We began with a 65-residue helical minibinder set against a YbgC/YbaW family acyl-CoA thioester hydrolase from Fusobacterium. Its first helix lay along the target's N-terminal strand, while its third helix and the following loop met that strand and a neighboring target helix. All structures and binding effects here were computed, not measured, and could be mistaken.

The target sequence was: MFVFNYRIQKDDINYGGHVGNERALLFFQMVRMRFFEFLGVSEMDLGDGNGVIQKNAFVEYNRELFLNDTISIKIVNIEFSKLSFNIKYEIYNESNEKVINGSTLLVCFDYSNRKVKKLPDSFKEKVLKLA

The starting binder was: QSPMTYFEAYSRMEELVLEFWKAEREGDKEAERRVGAEMKEILRANPRLAAFMKKDYPDLMEALQ

Predicted starting complex, target first:
Amino acid sequence: MFVFNYRIQKDDINYGGHVGNERALLFFQMVRMRFFEFLGVSEMDLGDGNGVIQKNAFVEYNRELFLNDTISIKIVNIEFSKLSFNIKYEIYNESNEKVINGSTLLVCFDYSNRKVKKLPDSFKEKVLKLA
Amino acid sequence: QSPMTYFEAYSRMEELVLEFWKAEREGDKEAERRVGAEMKEILRANPRLAAFMKKDYPDLMEALQ
Repeated sequence: MFVFNYRIQKDDINYGGHVGNERALLFFQMVRMRFFEFLGVSEMDLGDGNGVIQKNAFVEYNRELFLNDTISIKIVNIEFSKLSFNIKYEIYNESNEKVINGSTLLVCFDYSNRKVKKLPDSFKEKVLKLA
Repeated sequence: QSPMTYFEAYSRMEELVLEFWKAEREGDKEAERRVGAEMKEILRANPRLAAFMKKDYPDLMEALQ
């Protein structure tokens, strides 16, 4: 569905010489932010003045990553509900082996009133045109 | 032949980033130049994509000059 390629930086590496576990959520955020920007929206505004908050995340670690490794961060599926959508991610190394997979559940959110809101039809339509 | 859609151009450019990094890592100057030439053609046709590439891949974009 959508891909962002990234080369592992020194800031991604912990004292053990490999990518820290917390970085998985950052990688999901990287591809998600690029995806939103590609659609002409943002995490603060999906097109109707309302944005998103992350309700939960799932991460599974399959292989370690090291400095200068190249990864392909993919959005592979998006599932919609009335008030939310769940993004599924898969991350592959340069040998095309899955190194990380997971998901983030995003809830549509009015930051001004701090209330959950309906998913805007225009955003859903933009996503479905890519599929 | 029809021009690439913006999504097709983005997707192809991401593939070329991988090929460019592979060529760079392997010291394959001929592949690096060939891949770089295709990247430049897509960017010339897609100015919005060039802005994304400068933001996301600044070192690579400098190398293409």

The first variant, W21L+D56H, replaced a tryptophan that lay against target Asn5, Tyr6, Arg7 and Thr70, and an aspartate that touched target Phe4 and formed a salt bridge with Arg34. The prediction: a far worse binder. No reliable pose emerged, and either change could have been responsible.

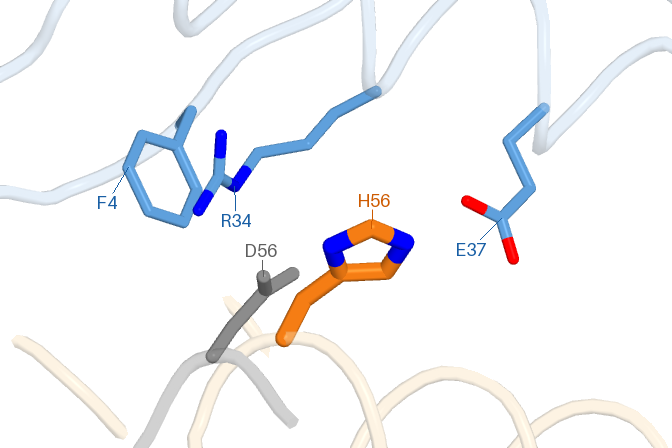
D56H near target Phe4, Arg34 and Glu37, with the old side chain gray, the new one orange and target residues blue. Only one of the repeated predictions is pictured each time, with dashes for its possible hydrogen bonds; only those that persist from model to model count as bonds in the text.

In L18I+F52L, binder Leu18 had rested on target Asn5, and binder Phe52 on target Glu37. The predicted effect on binding was negative. Both replacements kept those partners, so the contacts left the decline unexplained.

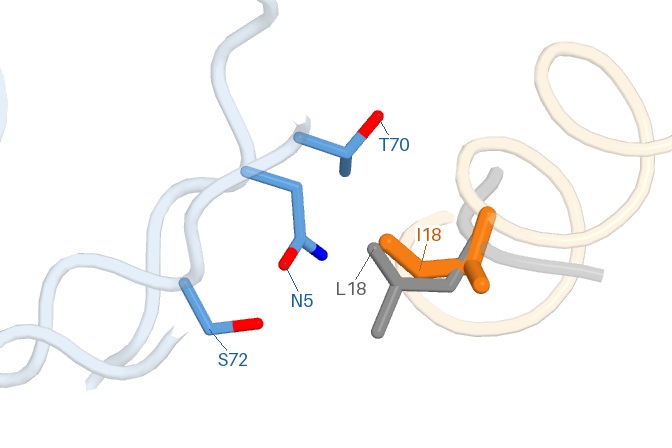
L18I beside target Asn5, Thr70 and Ser72.

Next we examined F7Q+E24Y. Binder Phe7 had nestled against target Phe38 and Leu130, and binder Glu24 had paired with target Arg7. Predicted binding was greatly diminished, with no dependable placement. Putting a polar group on a greasy patch and removing a charge pair were both plausible costs.

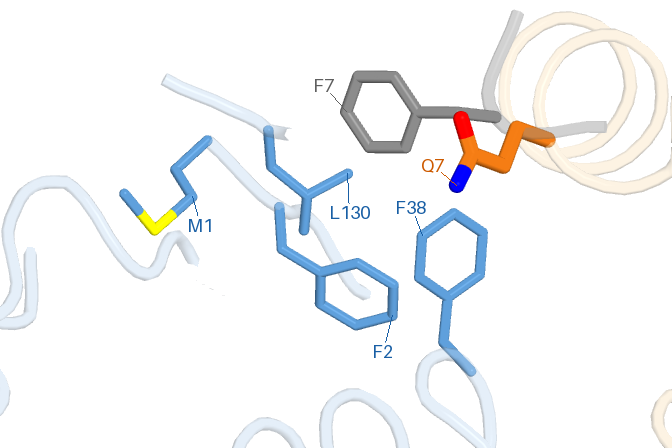
F7Q among target Met1, Phe2, Phe38 and Leu130.

F7Y+L18S altered the same phenylalanine, along with the leucine over target Asn5. When it was modeled, the complex was severely destabilized and its arrangement uncertain. The added hydroxyl may have suited the nonpolar patch poorly, or serine may have been too small to cover Asn5.

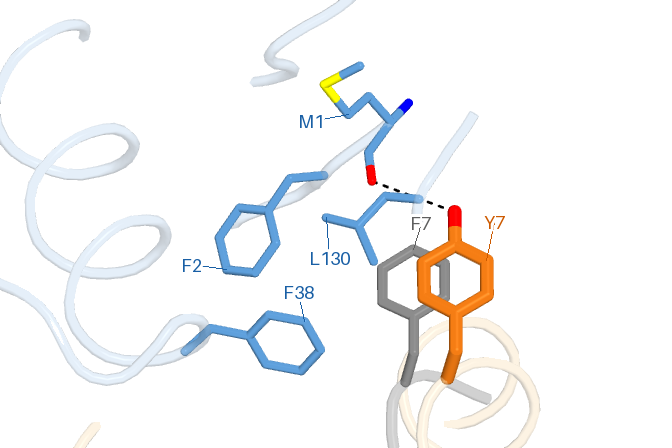
F7Y among target Met1, Phe2, Phe38 and Leu130.

E14L+E24I removed the partner of target Arg7 and also binder Glu14, which touched target Val3 and hydrogen-bonded with Asn5, including its backbone. With these changes in the sequence, expected affinity was much lower, and no convincing pose remained. Neither hydrocarbon side chain could have reproduced the old polar interactions.

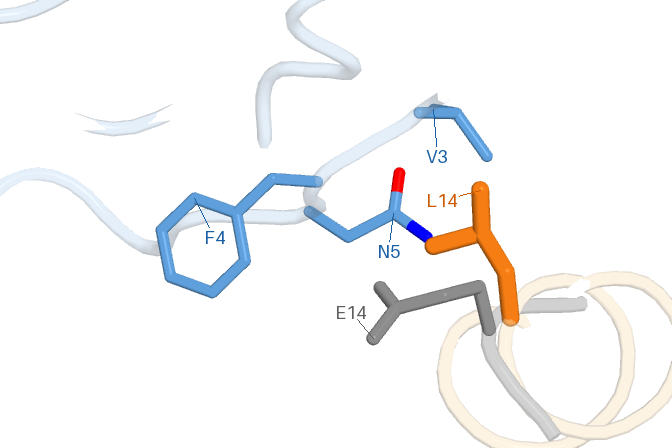
E14L, laid onto the earlier design's pose, near target Val3, Phe4 and Asn5.

D56Q+Y57W changed the aspartate paired with target Arg34 and the loop tyrosine, which touched target Phe4 and Asn5 and hydrogen-bonded to the Asn5 backbone. This variant gave a predicted affinity loss. Binder Gln56 still touched target Phe4 and Arg34, without the salt bridge, while binder Trp57 retained only Phe4. Losing the tyrosine's hold on the strand was one likely cost.

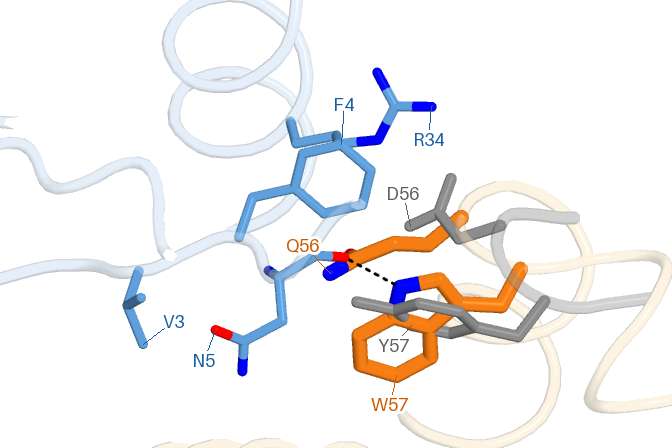
D56Q+Y57W beside target Val3, Phe4, Asn5 and Arg34.

E14L+W21M replaced two binder residues that met target Asn5, the tryptophan also reaching Tyr6, Arg7 and Thr70. The forecast: a much poorer binder. It could not be placed with confidence. Leucine lacked a hydrogen-bonding side chain and methionine a broad flat ring, and either might have mattered.

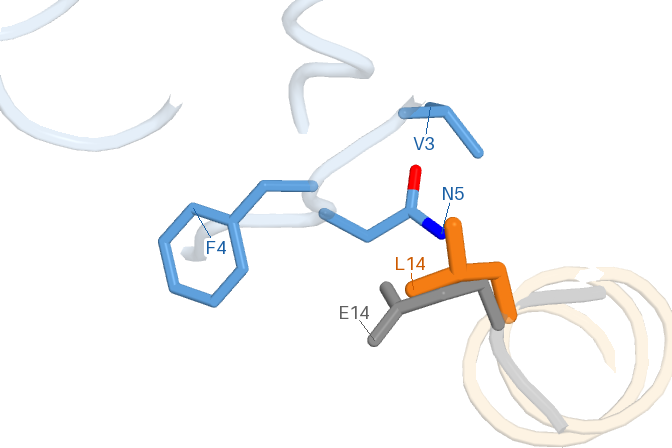
E14L, superimposed on the earlier design's pose, beside target Val3, Phe4 and Asn5.

In P3L+D56N, binder Pro3 had made no steady contact, while binder Asp56 had met target Phe4 and Arg34. The computed effect on binding was strongly positive, and this became the current lead. Binder Leu3 reached target Phe38, Leu39, Lys126, Lys129 and Leu130, and binder Asn56 hydrogen-bonded to target Arg34 and Glu37. Elsewhere, binder Phe7, Phe52 and Lys55 gained packing, while Glu14 lost a bond to the target Asn5 backbone. Extra nonpolar burial could have helped, as could a neutral amide beside oppositely charged target residues.

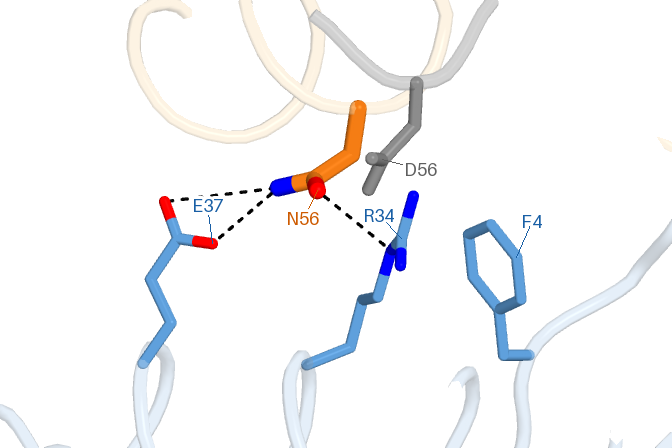
D56N near target Phe4, Arg34 and Glu37.

We then examined S11N+M39L, at binder positions with no lasting target contact. Predicted binding was enhanced, making this the current lead. Neither new residue engaged the target steadily. Binder Asn56 gained target Phe4, while binder Leu3 and Lys55 lost packing on target Leu39 and Glu37, respectively. These shifts offered no clear explanation.

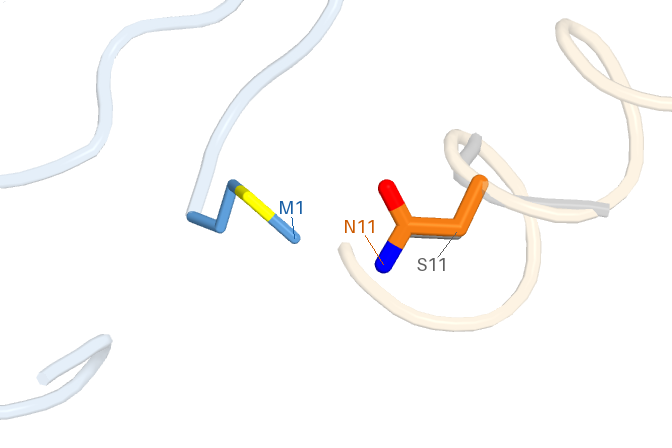
S11N near target Met1.

L3R+E14D altered the leucine on target Phe38, Lys129 and Leu130, and shortened the glutamate at target Val3 and Asn5. In the model, the complex was greatly destabilized. Binder Asp14 kept the glutamate's contacts, but binder Arg3 made no steady ones. A positive charge near nonpolar residues and lysines may have been unwelcome, though the shorter acid could also have contributed.

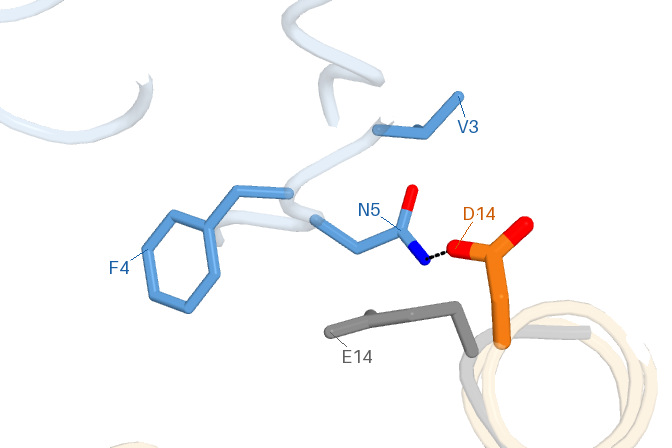
E14D beside target Val3, Phe4 and Asn5.

E14V+R25N replaced that same glutamate and binder Arg25, which formed a salt bridge with target Glu94. Once both were in place, predicted affinity was far lower, with no trustworthy pose. Valine offered no side-chain hydrogen bonds and asparagine no positive charge, so both sites may have suffered.

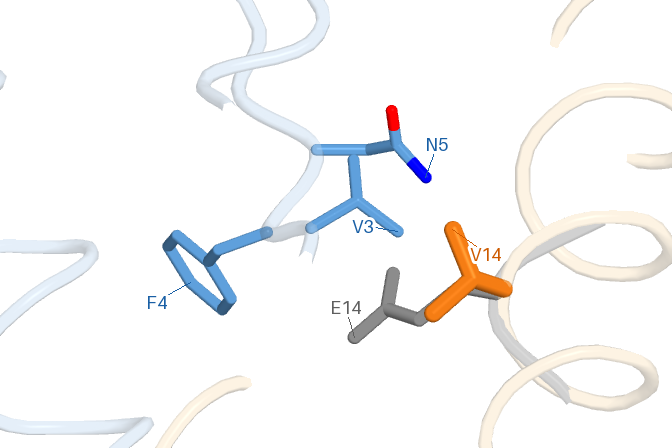
E14V, laid onto the earlier design's pose, near target Val3, Phe4 and Asn5.

W21H+E24Y changed both binder residues that met target Arg7, one by packing and one by charge. The variant showed a large loss of predicted affinity. Neither replacement held a steady contact, and binder Tyr57 slipped off its packing with target Asn5. The smaller ring and missing charge apparently loosened this end of the interface.

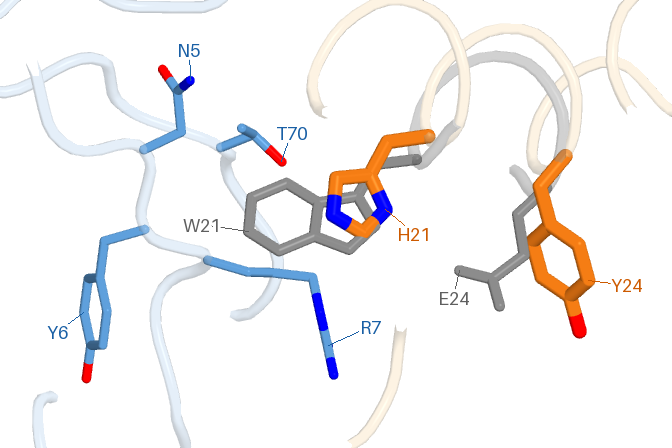
W21H+E24Y near target Asn5, Tyr6, Arg7 and Thr70.

N11W+L18S enlarged a binder residue with no regular target partner and shrank the one covering target Asn5. The prediction: a far weaker binder. Binder Trp11 reached target Phe2 and Val3, but binder Ser18 only grazed Asn5. The new packing may have failed to repay the lost cover, or the bulky ring may itself have been disruptive.

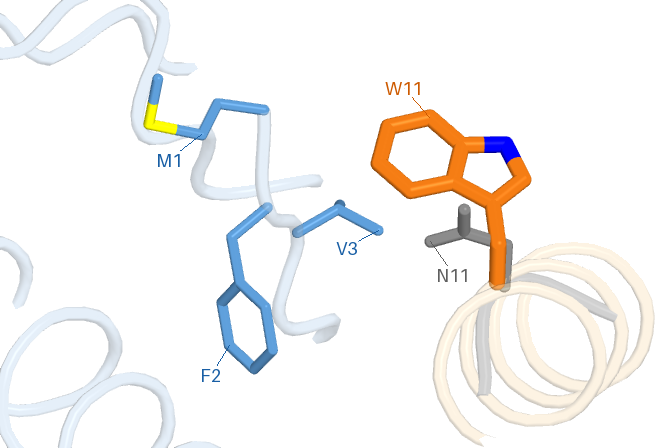
N11W beside target Met1, Phe2 and Val3.

In E14Q+A50R, binder Glu14 had engaged target Val3 and Asn5, while binder Ala50 had no steady partner. The effect on predicted binding was positive, and this became the current lead. Binder Gln14 kept the existing contacts and restored the hydrogen bond to the target Asn5 backbone. Binder Arg50 made no lasting contact, and binder Phe52 and Asn56 lost packing on target Glu37 and Arg34, respectively. An amide, able both to donate and to accept hydrogen bonds, plausibly suited the strand, though it was not tested alone.

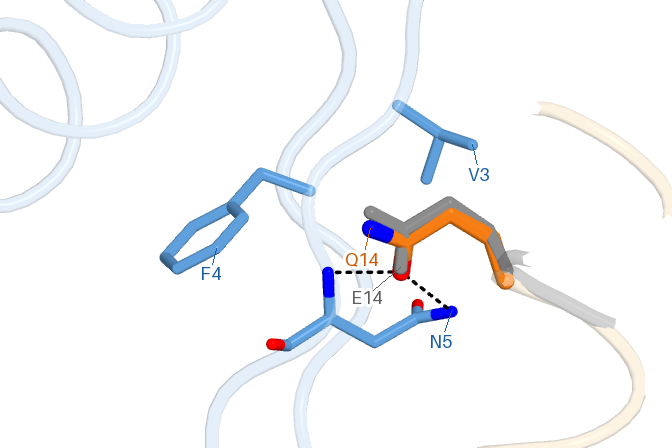
E14Q beside target Val3, Phe4 and Asn5.

Next came Y10L+L18Y. Binder Tyr10 had lain against target Phe2 and Phe38 and hydrogen-bonded to the Val3 backbone, while binder Leu18 covered target Asn5. Computed binding was sharply diminished, leaving no credible pose. Leucine lacked both ring and hydroxyl, and tyrosine may have crowded position 18.

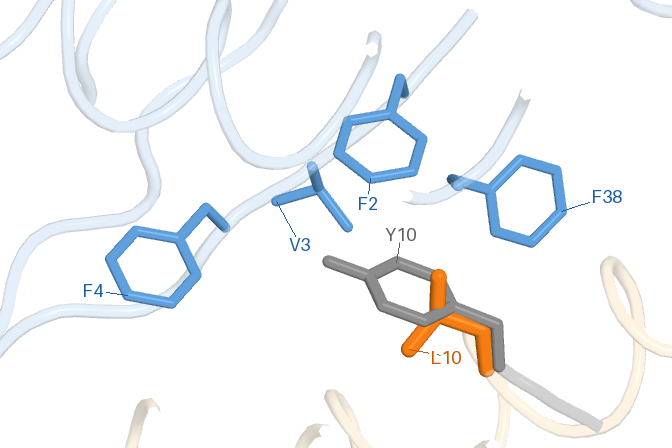
Y10L, superimposed on the earlier design's pose, among target Phe2, Val3, Phe4 and Phe38.

L3P+L43G returned proline to the position touching target Phe38, Lys129 and Leu130, and replaced a second-helix leucine with no steady target contact. When it was modeled, the complex was essentially unaffected, and the current lead stayed. Neither new residue held the target, but binder Gln14 gained packing on target Asn5, and binder Arg48 bonded to the target Glu37 backbone. Binder Leu3 thus seemed dispensable here, hinting that Asn56 had mattered in the earlier gain.

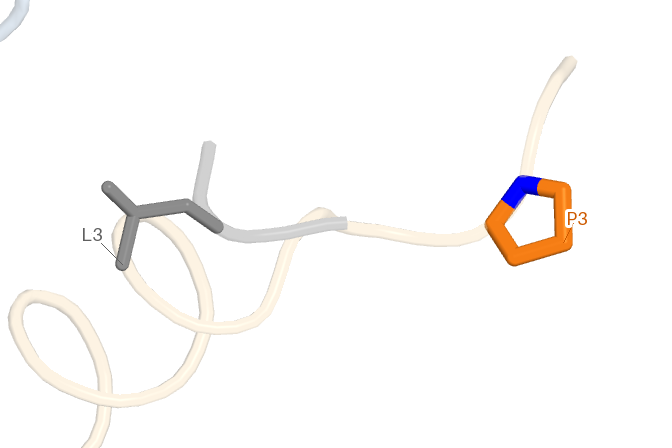
L3P, with the old binder laid onto the new pose.

W21F+F52Y altered the tryptophan spanning target Asn5, Tyr6, Arg7 and Thr70, and the phenylalanine now on target Phe4 and Arg34. With these in the sequence, expected affinity was much lower. Binder Phe21 kept only target Arg7 and Thr70, binder Tyr52 met target Arg34 and Glu37, and binder Asn56 lost target Phe4. Reduced coverage of the strand at both sites was a likely reason.

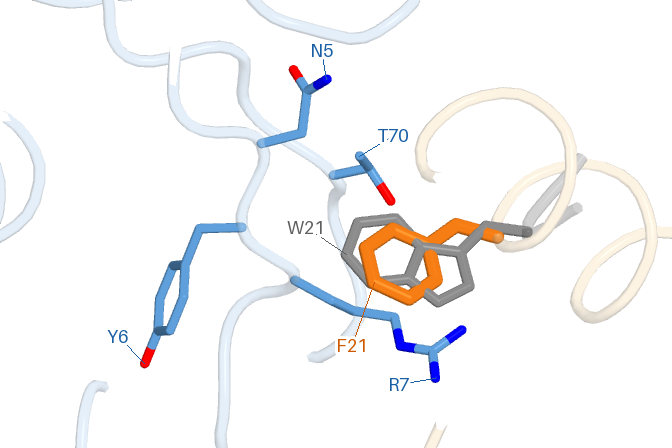
W21F near target Asn5, Tyr6, Arg7 and Thr70.

The best design overall carried P3L+S11N+E14Q+M39L+A50R+D56N. It was predicted to bind far better than the start, with a confidently modeled interface.

Its sequence was: QSLMTYFEAYNRMQELVLEFWKAEREGDKEAERRVGAELKEILRANPRLRAFMKKNYPDLMEALQ

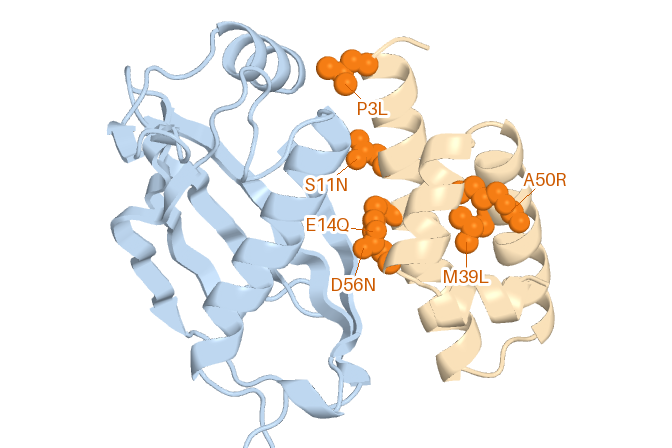
The final complex, with the target pale blue, the binder pale orange and side chains differing from the start as orange spheres.

Since changes always came in pairs, the lessons for single positions remained inferences. Along the target's N-terminal strand, the predictions favored a binder with hydrogen-bonding Gln14, Leu18 over target Asn5, the broad ring of Trp21, and Tyr10 and Tyr57 combining aromatic packing with bonds to the target backbone. The nonpolar patch at target Phe38 and Leu130 suited binder Phe7, with Tyr6 alongside and Leu3 apparently optional. Near target Phe4 and Arg34, the models preferred binder Phe52 and the short, neutral Asn56. They also favored keeping binder Glu24, Arg25 and Lys55 opposite target Arg7, Glu94 and Glu37. What they argued against was a nonpolar side chain at binder position 14, anything smaller at 21, serine at 18, added polarity at 7 and arginine at 3.